Editing a minibinder against a Roadblock/LAMTOR2 domain protein

The target is a Roadblock/LAMTOR2 domain-containing protein from Desulforapulum autotrophicum.

Target sequence: MMDWVLSICSAMGRVKGVDQYILVDSRGNILAHQMEKPESISPLVHSCGRRLSALGGENFIHAVFLRKNNRNLLIFPVGIYHLGVIKQAGMENAQVADAVMECLNRHSAKGA

Starting binder: MDPELAAIVRALRRYGIRLYFDLDEDRPPRVQVRPERPISERLARAVAEAMERRVRGFVREVLALL

The predicted pose of the binder on its target:
């Protein structure tokens, strides 16, 4: 787990289109982040993630794009954890999601 | 897991499908089907529509978190 978290953190800041990220565990604790206001975002990622798990979790959901009030948040289920991403302006959600998923797959041979 | 979801999971694995859920306060939820292997347009649409139906009940709740 620690090696995996360190691997993700070292790579996520280099993923094309990722401006900010936060990794949240199943209890809502922040495991890692590169984000201005992590404490304001982590509850959103956690709460959204719990609701998405009711829909079948990562078996059916690879990424969720949430847009409200000109705010845009991408959420990725990663095992029992959830990764929240704020994308760079001018990038499309799906382009960033593809890049993030490629990164997650590289650092997890069998899923995420 | 009900039979429809099980069939969807099998299709996801067979075609290497990523499902992206687009939840926007200004429009109905949309699901993007992004396959790694070729898939018929009809099957892709069926998967997307099935998942859109399943997420519809949670859209307001999820967007309220923002």
């Amino acid at each position: 787990m620690m090696d995996w978290v360190l691997s993700i953190c070292s790579a996520m800041g280099r993923v094309k289109g990722v401006d900010q990220y936060i990794l949240v565990d199943s209890r809502g604790n922040i495991l890692a982040h590169q984000m201005e206001k992590p404490e304001s975002i982590s509850p959103l990622v956690h709460s959204c993630g719990r609701r998405l798990s009711a829909l079948g979790g990562e078996n059916f959901i690879h990424a969720v794009f949430l847009r409200k009030n000109n705010r845009n948040l991408l959420i990725f289920p990663v095992g029992i954890y959830h990764l929240g991403v704020i994308k760079q302006a001018g990038m499309e959600n799906a382009q960033v999601a593809d890049a993030v998923m490629e990164c997650l797959n590289r650092h997890s041979a069998k899923g995420a | 897991m009900d039979p429809e979801l099980a069939a969807i999971v099998r299709a996801l694995r067979r075609y290497g499908i990523r499902l992206y859920f687009d939840l926007d306060e200004d429009r109905p939820p949309r699901v993007q089907v992004r396959p790694e292997r070729p898939i018929s347009e009809r099957l892709a649409r069926a998967v997307a529509e099935a998942m859109e139906r399943r997420v519809r009940g949670f859209v307001r709740e999820v967007l309220a978190l923002l």

Nothing here is measured: all structures and outcomes are computed predictions.

1. Does M51->L, in the binder's second helix where methionine rests against target F60, improve or worsen binding? It is predicted to worsen it. Leucine still meets F60, so the contacts offer no clear explanation, though flexible methionine may fit the ring better. The starting design remains the current lead.

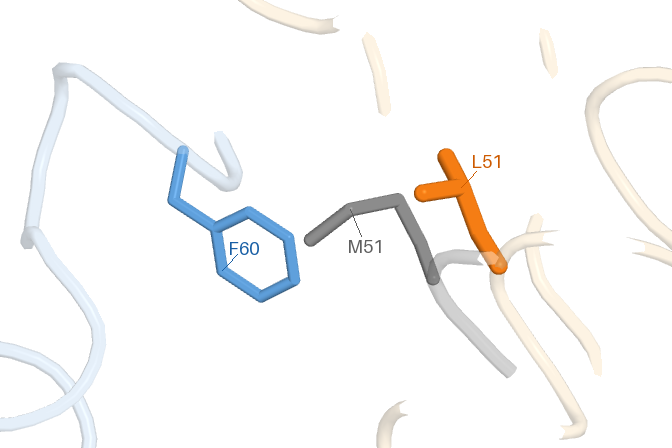
M51->L beside target F60, with the old side chain in gray, the new one in orange and the target in blue. Only one of the repeated predictions is pictured each time, with dashes for its possible hydrogen bonds; the description keeps to bonds found in a majority of the models.

2. In the binder's first strand, L23 touches target V64 and L66, and D24 forms a salt bridge with target R67. How does L23->V + D24->F compare with the current lead? It is expected to underperform. Valine keeps leucine's partners and phenylalanine lies against R67, but position 24 loses its salt bridge and binder E25 loses its backbone bond to R67. Those losses may outweigh a new bridge from binder D22.

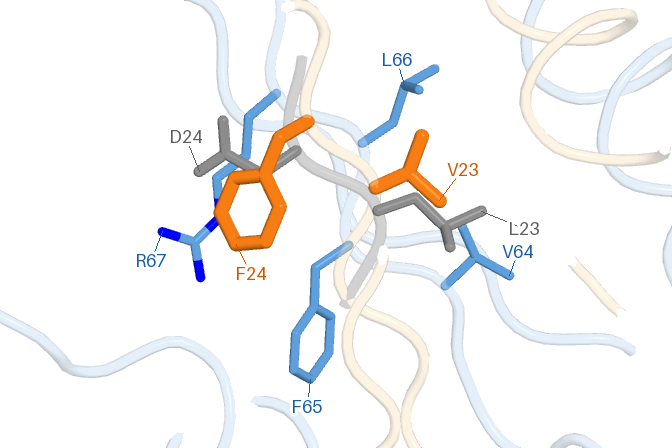
L23->V + D24->F with target V64, F65, L66 and R67.

3. Is binding preserved, improved or reduced by L63->E, at a second-helix residue whose backbone hydrogen-bonds to target K68? Reduced, by prediction. Glutamate finds no lasting partner despite the target's positive R67 and K68, and the missing backbone bond may contribute.

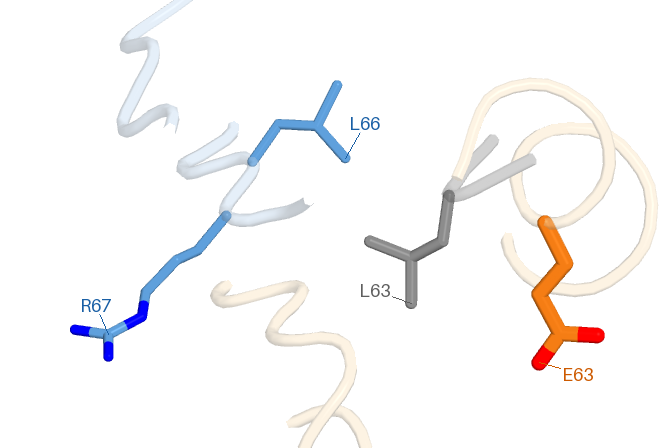
L63->E with target L66 and R67.

4. Binder L5 and V9, in the first helix, touch target F60. Strand residue Y20 lies across target H62, A63, F65, A94, A97 and M101 and bonds to D98, while second-helix E61 pairs with target R51. Which way, if any, does L5->E + V9->T + Y20->R + E61->K move binding? Predicted binding stays about level, and the edits are not kept. Positions 5 and 9 leave F60, and K61 puts a like charge near R51. The new R20 bonds to H62 and takes over binder R18's salt bridge to D98, so gains and losses may cancel.

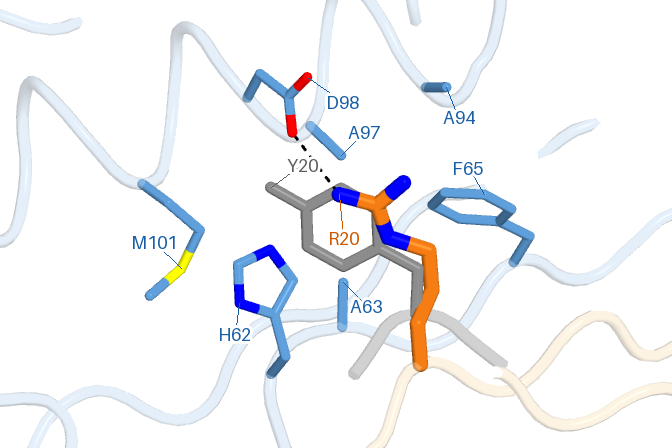
Y20->R among target residues including H62, F65, D98 and M101.

5. Binder L23 and the loop residue E25 pair with the target's backbone at F65 and R67. Second-helix F58 touches target L55, and tail residue L65 touches target S47 and R51. Would L23->D + E25->K + F58->L + L65->Y be a step backward? Yes, modelled binding worsens. The new L58 and Y65 both reach R51, but the backbone bonds to R67 vanish, as does binder D24's salt bridge. This end of the strand probably loosens, though no single edit can be blamed.

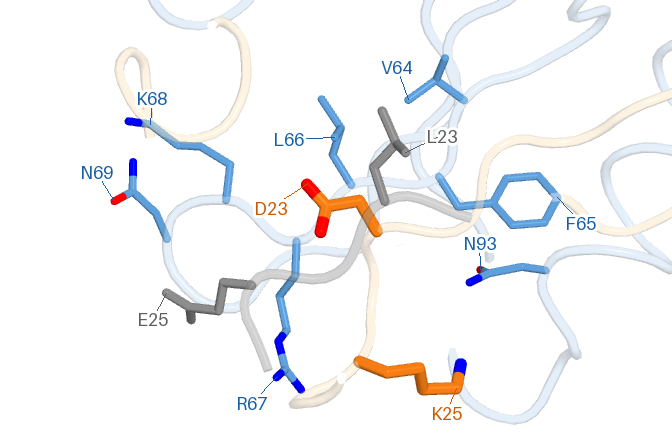
L23->D + E25->K with target V64 through N69, and N93.

6. What comes of R18->Y, where the binder's strand arginine touches target H62 and M101 and forms a salt bridge with D98? Predicted binding is severely impaired. Tyrosine keeps H62 and M101 and hydrogen-bonds to target N105, but it cannot supply the charge that suits D98, which is the likely cost.

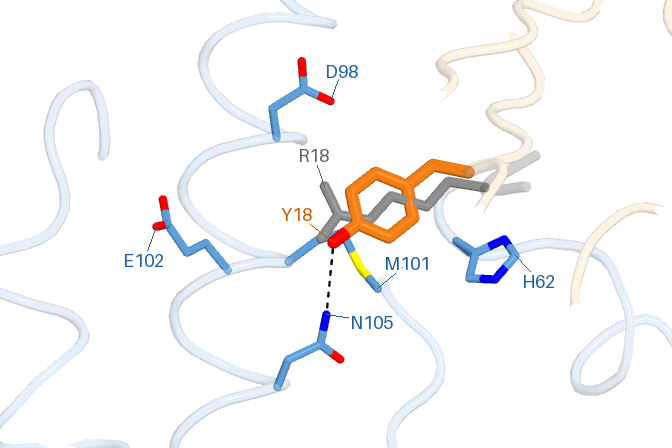
R18->Y with target H62, D98, M101, E102 and N105.

7. Binder V55, in the second helix, grazes target L55, and the binder's last residue, L66, touches target L66 and K68. Does V55->T + L66->M help or hurt? Neither: it looks neutral in the prediction, and the current lead stands. Threonine stays marginal, while methionine adds target L44 and R67. Extra contact at the chain's end apparently brings little.

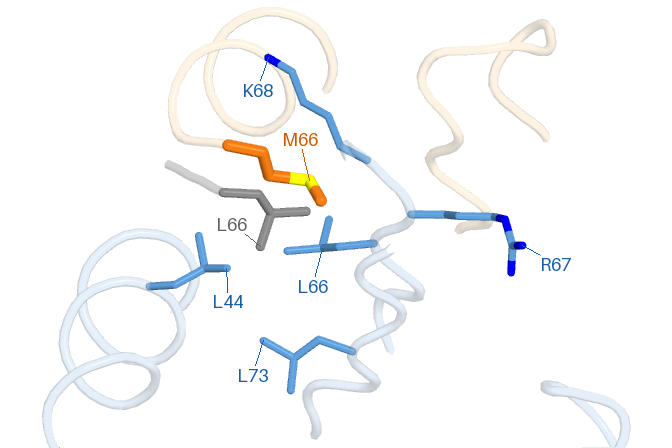
L66->M with target L44, L66, R67, K68 and L73.

8. How does R18->M + D22->S fare against the current lead, given that these strand residues pair with target D98 and touch target F65, respectively? It is predicted to fall short. Methionine meets target I61 and M101 without a salt bridge, serine only skims F65, and binder L19 loses its bonds to target H62. Losing the charge at position 18 is again a plausible cause.

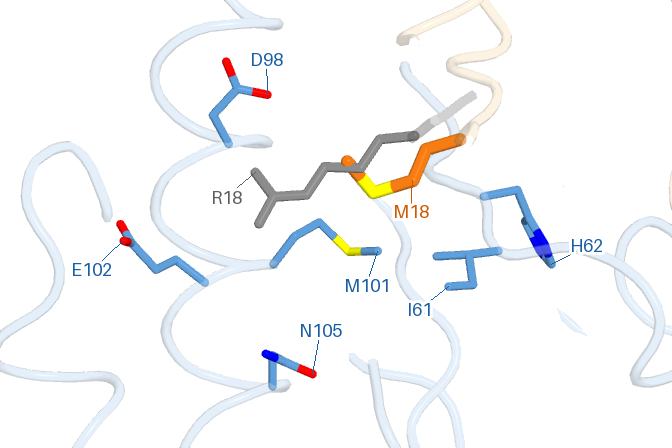
R18->M among target residues including I61, H62, D98 and M101.

9. Binder L19 sits against target F60 and pairs its backbone with H62 and A63, while binder L65 touches target S47 and R51. Is binding preserved, improved or reduced after L19->M + L65->G? Computed binding is reduced. Methionine loses F60 and the A63 bond, glycine has no side chain to bury, and binder E61 loses its bridge to R51. Poorer packing at either site could be responsible.

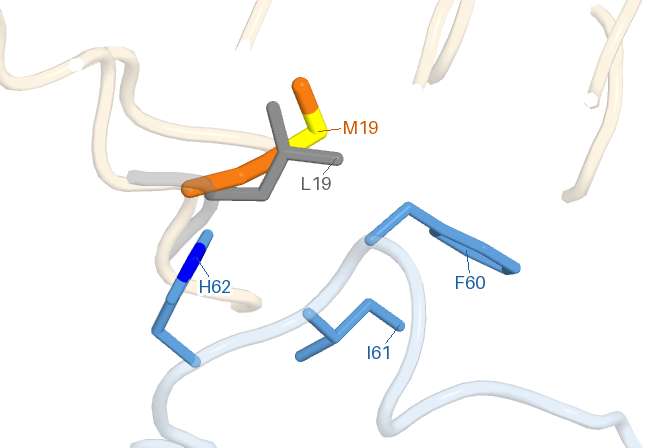
L19->M with target F60, I61 and H62.

10. In what direction does I8->H + L63->N move binding, when first-helix I8 only brushes target F60 and the L63 backbone bonds to target K68? Downward, in the prediction. Histidine makes no stable contact, asparagine keeps the K68 bond, and binder V62 leaves target R51. The contacts do not settle why, but keeping that bond is not enough for this mutant.

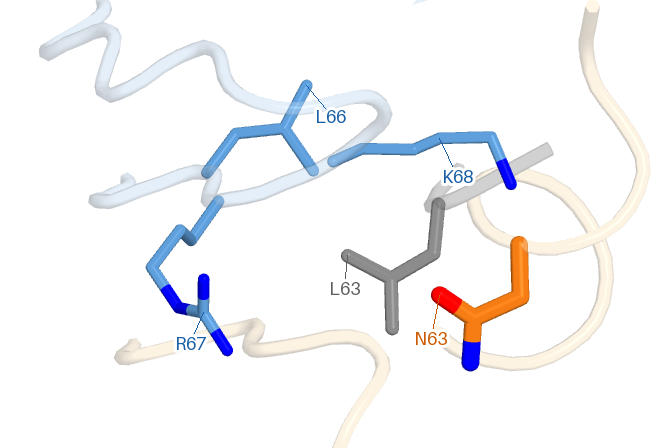
L63->N with target L66, R67 and K68.

11. Binder L19 touches target F60, binder E25 and L63 engage the target's R67 to N69 stretch, and second-strand R34 pairs with target D98. Would L19->K + E25->F + R34->D + L63->M set the binder back? Yes, predicted binding is far worse. The mutant cannot be placed reliably on the target, so its contacts are unknown. A charge beside F60 and an acid facing D98 are both suspects.

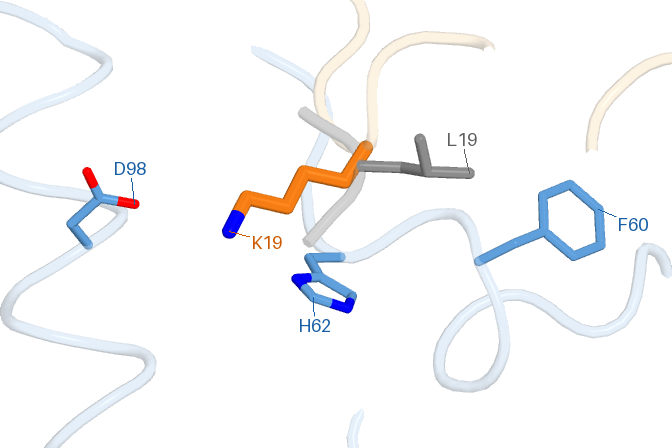
L19->K with target F60, H62 and D98.

12. What is the outcome of L12->V, where the first-helix leucine lies just within reach of target N59, F60 and H62? Improved binding is predicted, and this mutant becomes the current lead. Valine settles against F60, and binder L65 gains target L44. The shorter side chain may let the helix sit more snugly on the ring, even as some strand contacts with H62 go.

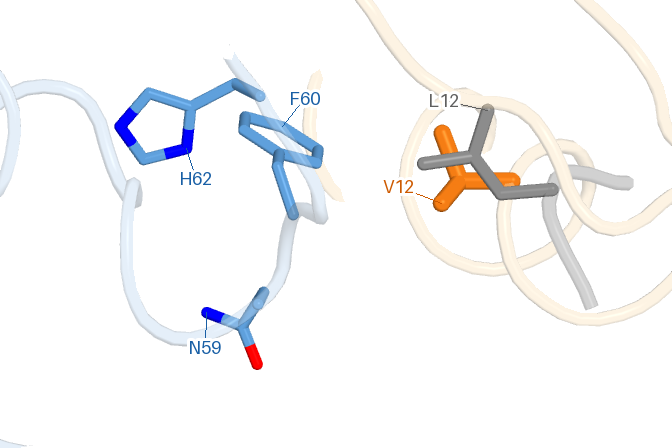
L12->V with target N59, F60 and H62.

13. Does D24->E + E41->P improve or worsen binding, given that D24 pairs with target R67 and second-helix E41 has no regular target partner? It is predicted to improve it, and both edits enter the current lead. Glutamate keeps the bridge, binder D22 also pairs with R67, and proline stays off the interface. Better charge pairing or a stiffer start to the helix could explain the gain, but the two are not separated.

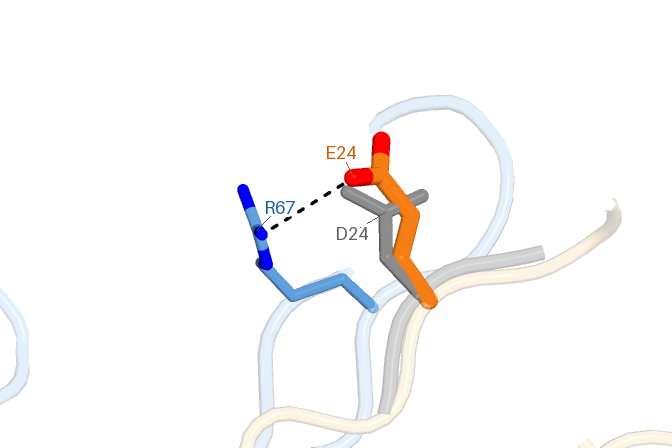
D24->E with target R67.

14. Along the binder's strand, F21 touches target L52, H62 and V64, L23 touches target V64 and L66, and E24 pairs with target R67. Binder L66 now meets target L44, K68 and R71. How does F21->Y + L23->I + E24->D + L66->I compare with the current lead? It is expected to outperform it, and takes its place. Tyrosine adds target L55 and a hydrogen bond to H62, I23 and the restored D24 keep the same partners, and I66 largely withdraws. The added hydroxyl and isoleucine's preference for strands may both help.

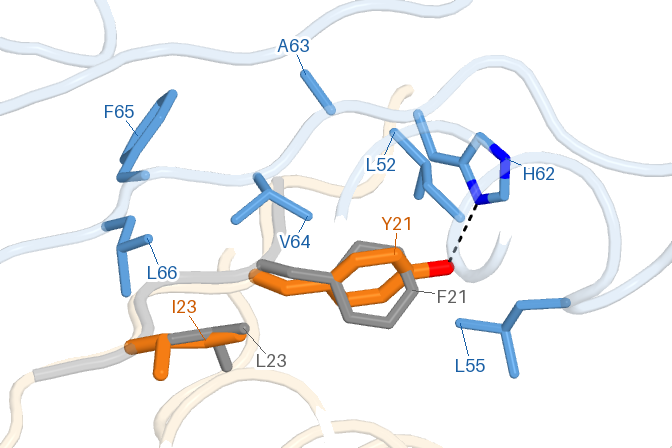
F21->Y + L23->I with target L52, L55 and H62 through L66.

15. Is binding preserved, improved or reduced by L19->W + D22->V, at strand positions touching target F60 and F65, respectively? Sharply reduced, by prediction. Both contacts persist and tryptophan adds target H62, but binder Y20 and E25 lose bonds to the backbone of target D98 and N69. The bulky ring may displace the strand, though removing an acid near target R67 could also matter.

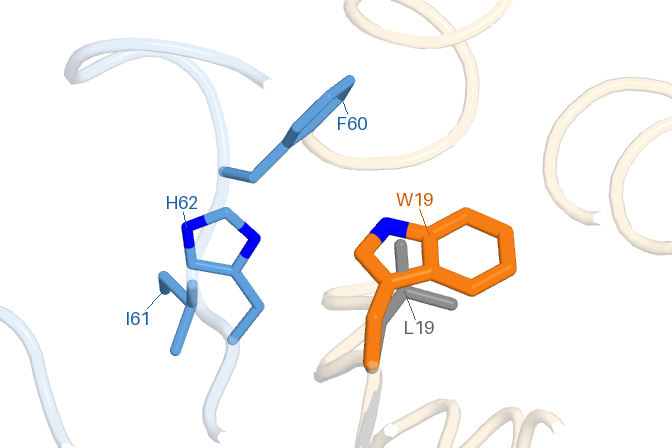
L19->W with target F60, I61 and H62.

16. Binder Y20 covers target A63, F65, A94, A97 and M101 and bonds to D98, and binder L65 touches target L44, S47 and C48. Where does Y20->M + L65->M take binding? Modelled binding goes down. M20 keeps most of the nonpolar contact but loses the bonds to D98, and M65 retains only S47. Either loss could account for the drop.

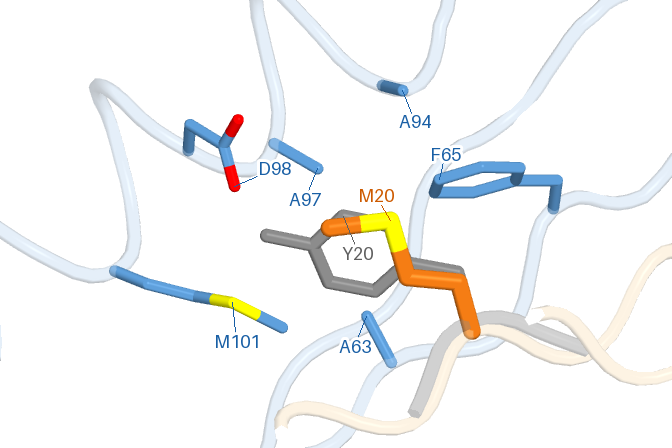
Y20->M with target A63, F65, A94, A97, D98 and M101.

17. Binder Y21 touches target L52, L55 and V64 and bonds to H62, and binder I23 touches target V64 and L66. Would Y21->H + I23->L be a step backward? Yes, binding is predicted to weaken. Histidine keeps the H62 bond but loses L52, and leucine loses target L66. Backbone pairing survives, which points to poorer side-chain packing.

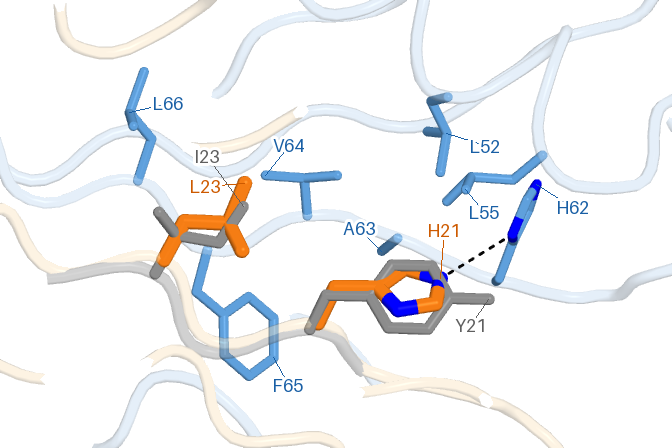
Y21->H + I23->L with target L52, L55 and H62 through L66.

18. What does I23->L do alone, replacing the isoleucine that lies against target V64 and L66? It impairs computed binding. Leucine again loses target L66, and binder F58 leaves target L52 and V64. Isoleucine's shape seems to hold this hydrophobic cluster together, so the previous mutant's decline need not come from histidine.

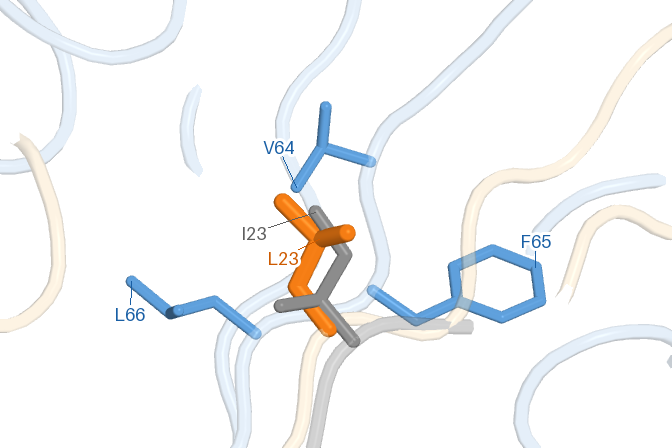
I23->L with target V64, F65 and L66.

19. Does L19->K alone improve or worsen binding, where leucine rests on target F60 and pairs its backbone with I61 and A63? It is predicted to worsen it greatly. Lysine still touches F60 and bonds to the backbone of target N59 and F60, but binder I8, V9 and V12 all lose the ring. The charge probably disrupts the nonpolar pocket around F60, at a cost the new bonds cannot repay.

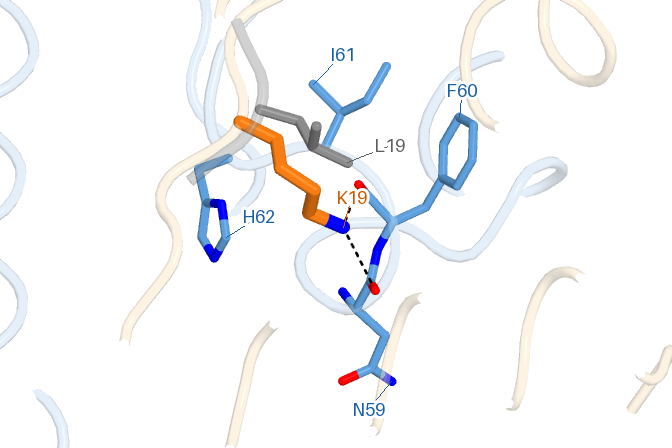
L19->K with target N59, F60, I61 and H62.

The best design overall is mutant 14, which carries L12->V + F21->Y + L23->I + E41->P + L66->I relative to the start. It is predicted to bind far better than the starting binder, with a confidently modelled interface.

Final binder: MDPELAAIVRAVRRYGIRLYYDIDEDRPPRVQVRPERPISPRLARAVAEAMERRVRGFVREVLALI

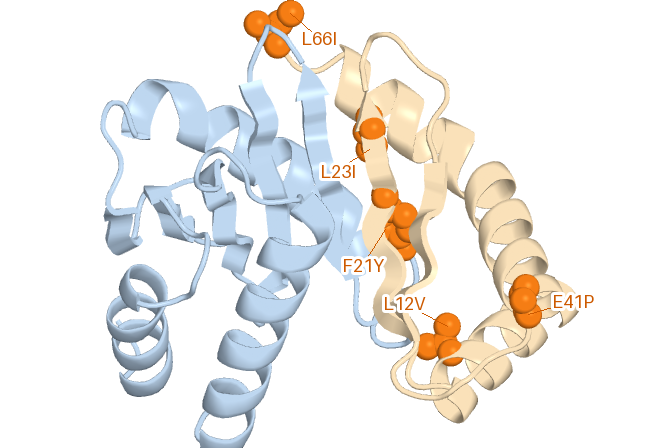
The whole final complex, with the target in pale blue, the binder in pale orange and side chains that differ from the start as orange spheres.

The predictions favor a binder whose first strand pairs with the target's backbone from I61 to R67. On one face of that strand, they favor leucine at 19 against target F60, tyrosine at 21 toward target L52, L55 and H62, and isoleucine at 23 over target V64 and L66. Single edits support the leucine and isoleucine, while the tyrosine's own contribution is not isolated. On the other face, they favor arginine at 18 and tyrosine at 20 for target D98 and its nonpolar surroundings, and an acid at 24 for target R67. Arginine at 20 is tolerated in one combination.

Around the strand, the predictions favor nonpolar helix residues enclosing target F60, notably valine at 12 and methionine at 51, with binder F58, V62 and L65 covering the target helix from L44 to L55. They argue most strongly against lysine at 19 and against trading away the positive charge at 18. Less certainly, since those edits come in groups, they also disfavor a bulky ring at 19, an acid at 23 and glycine at 65.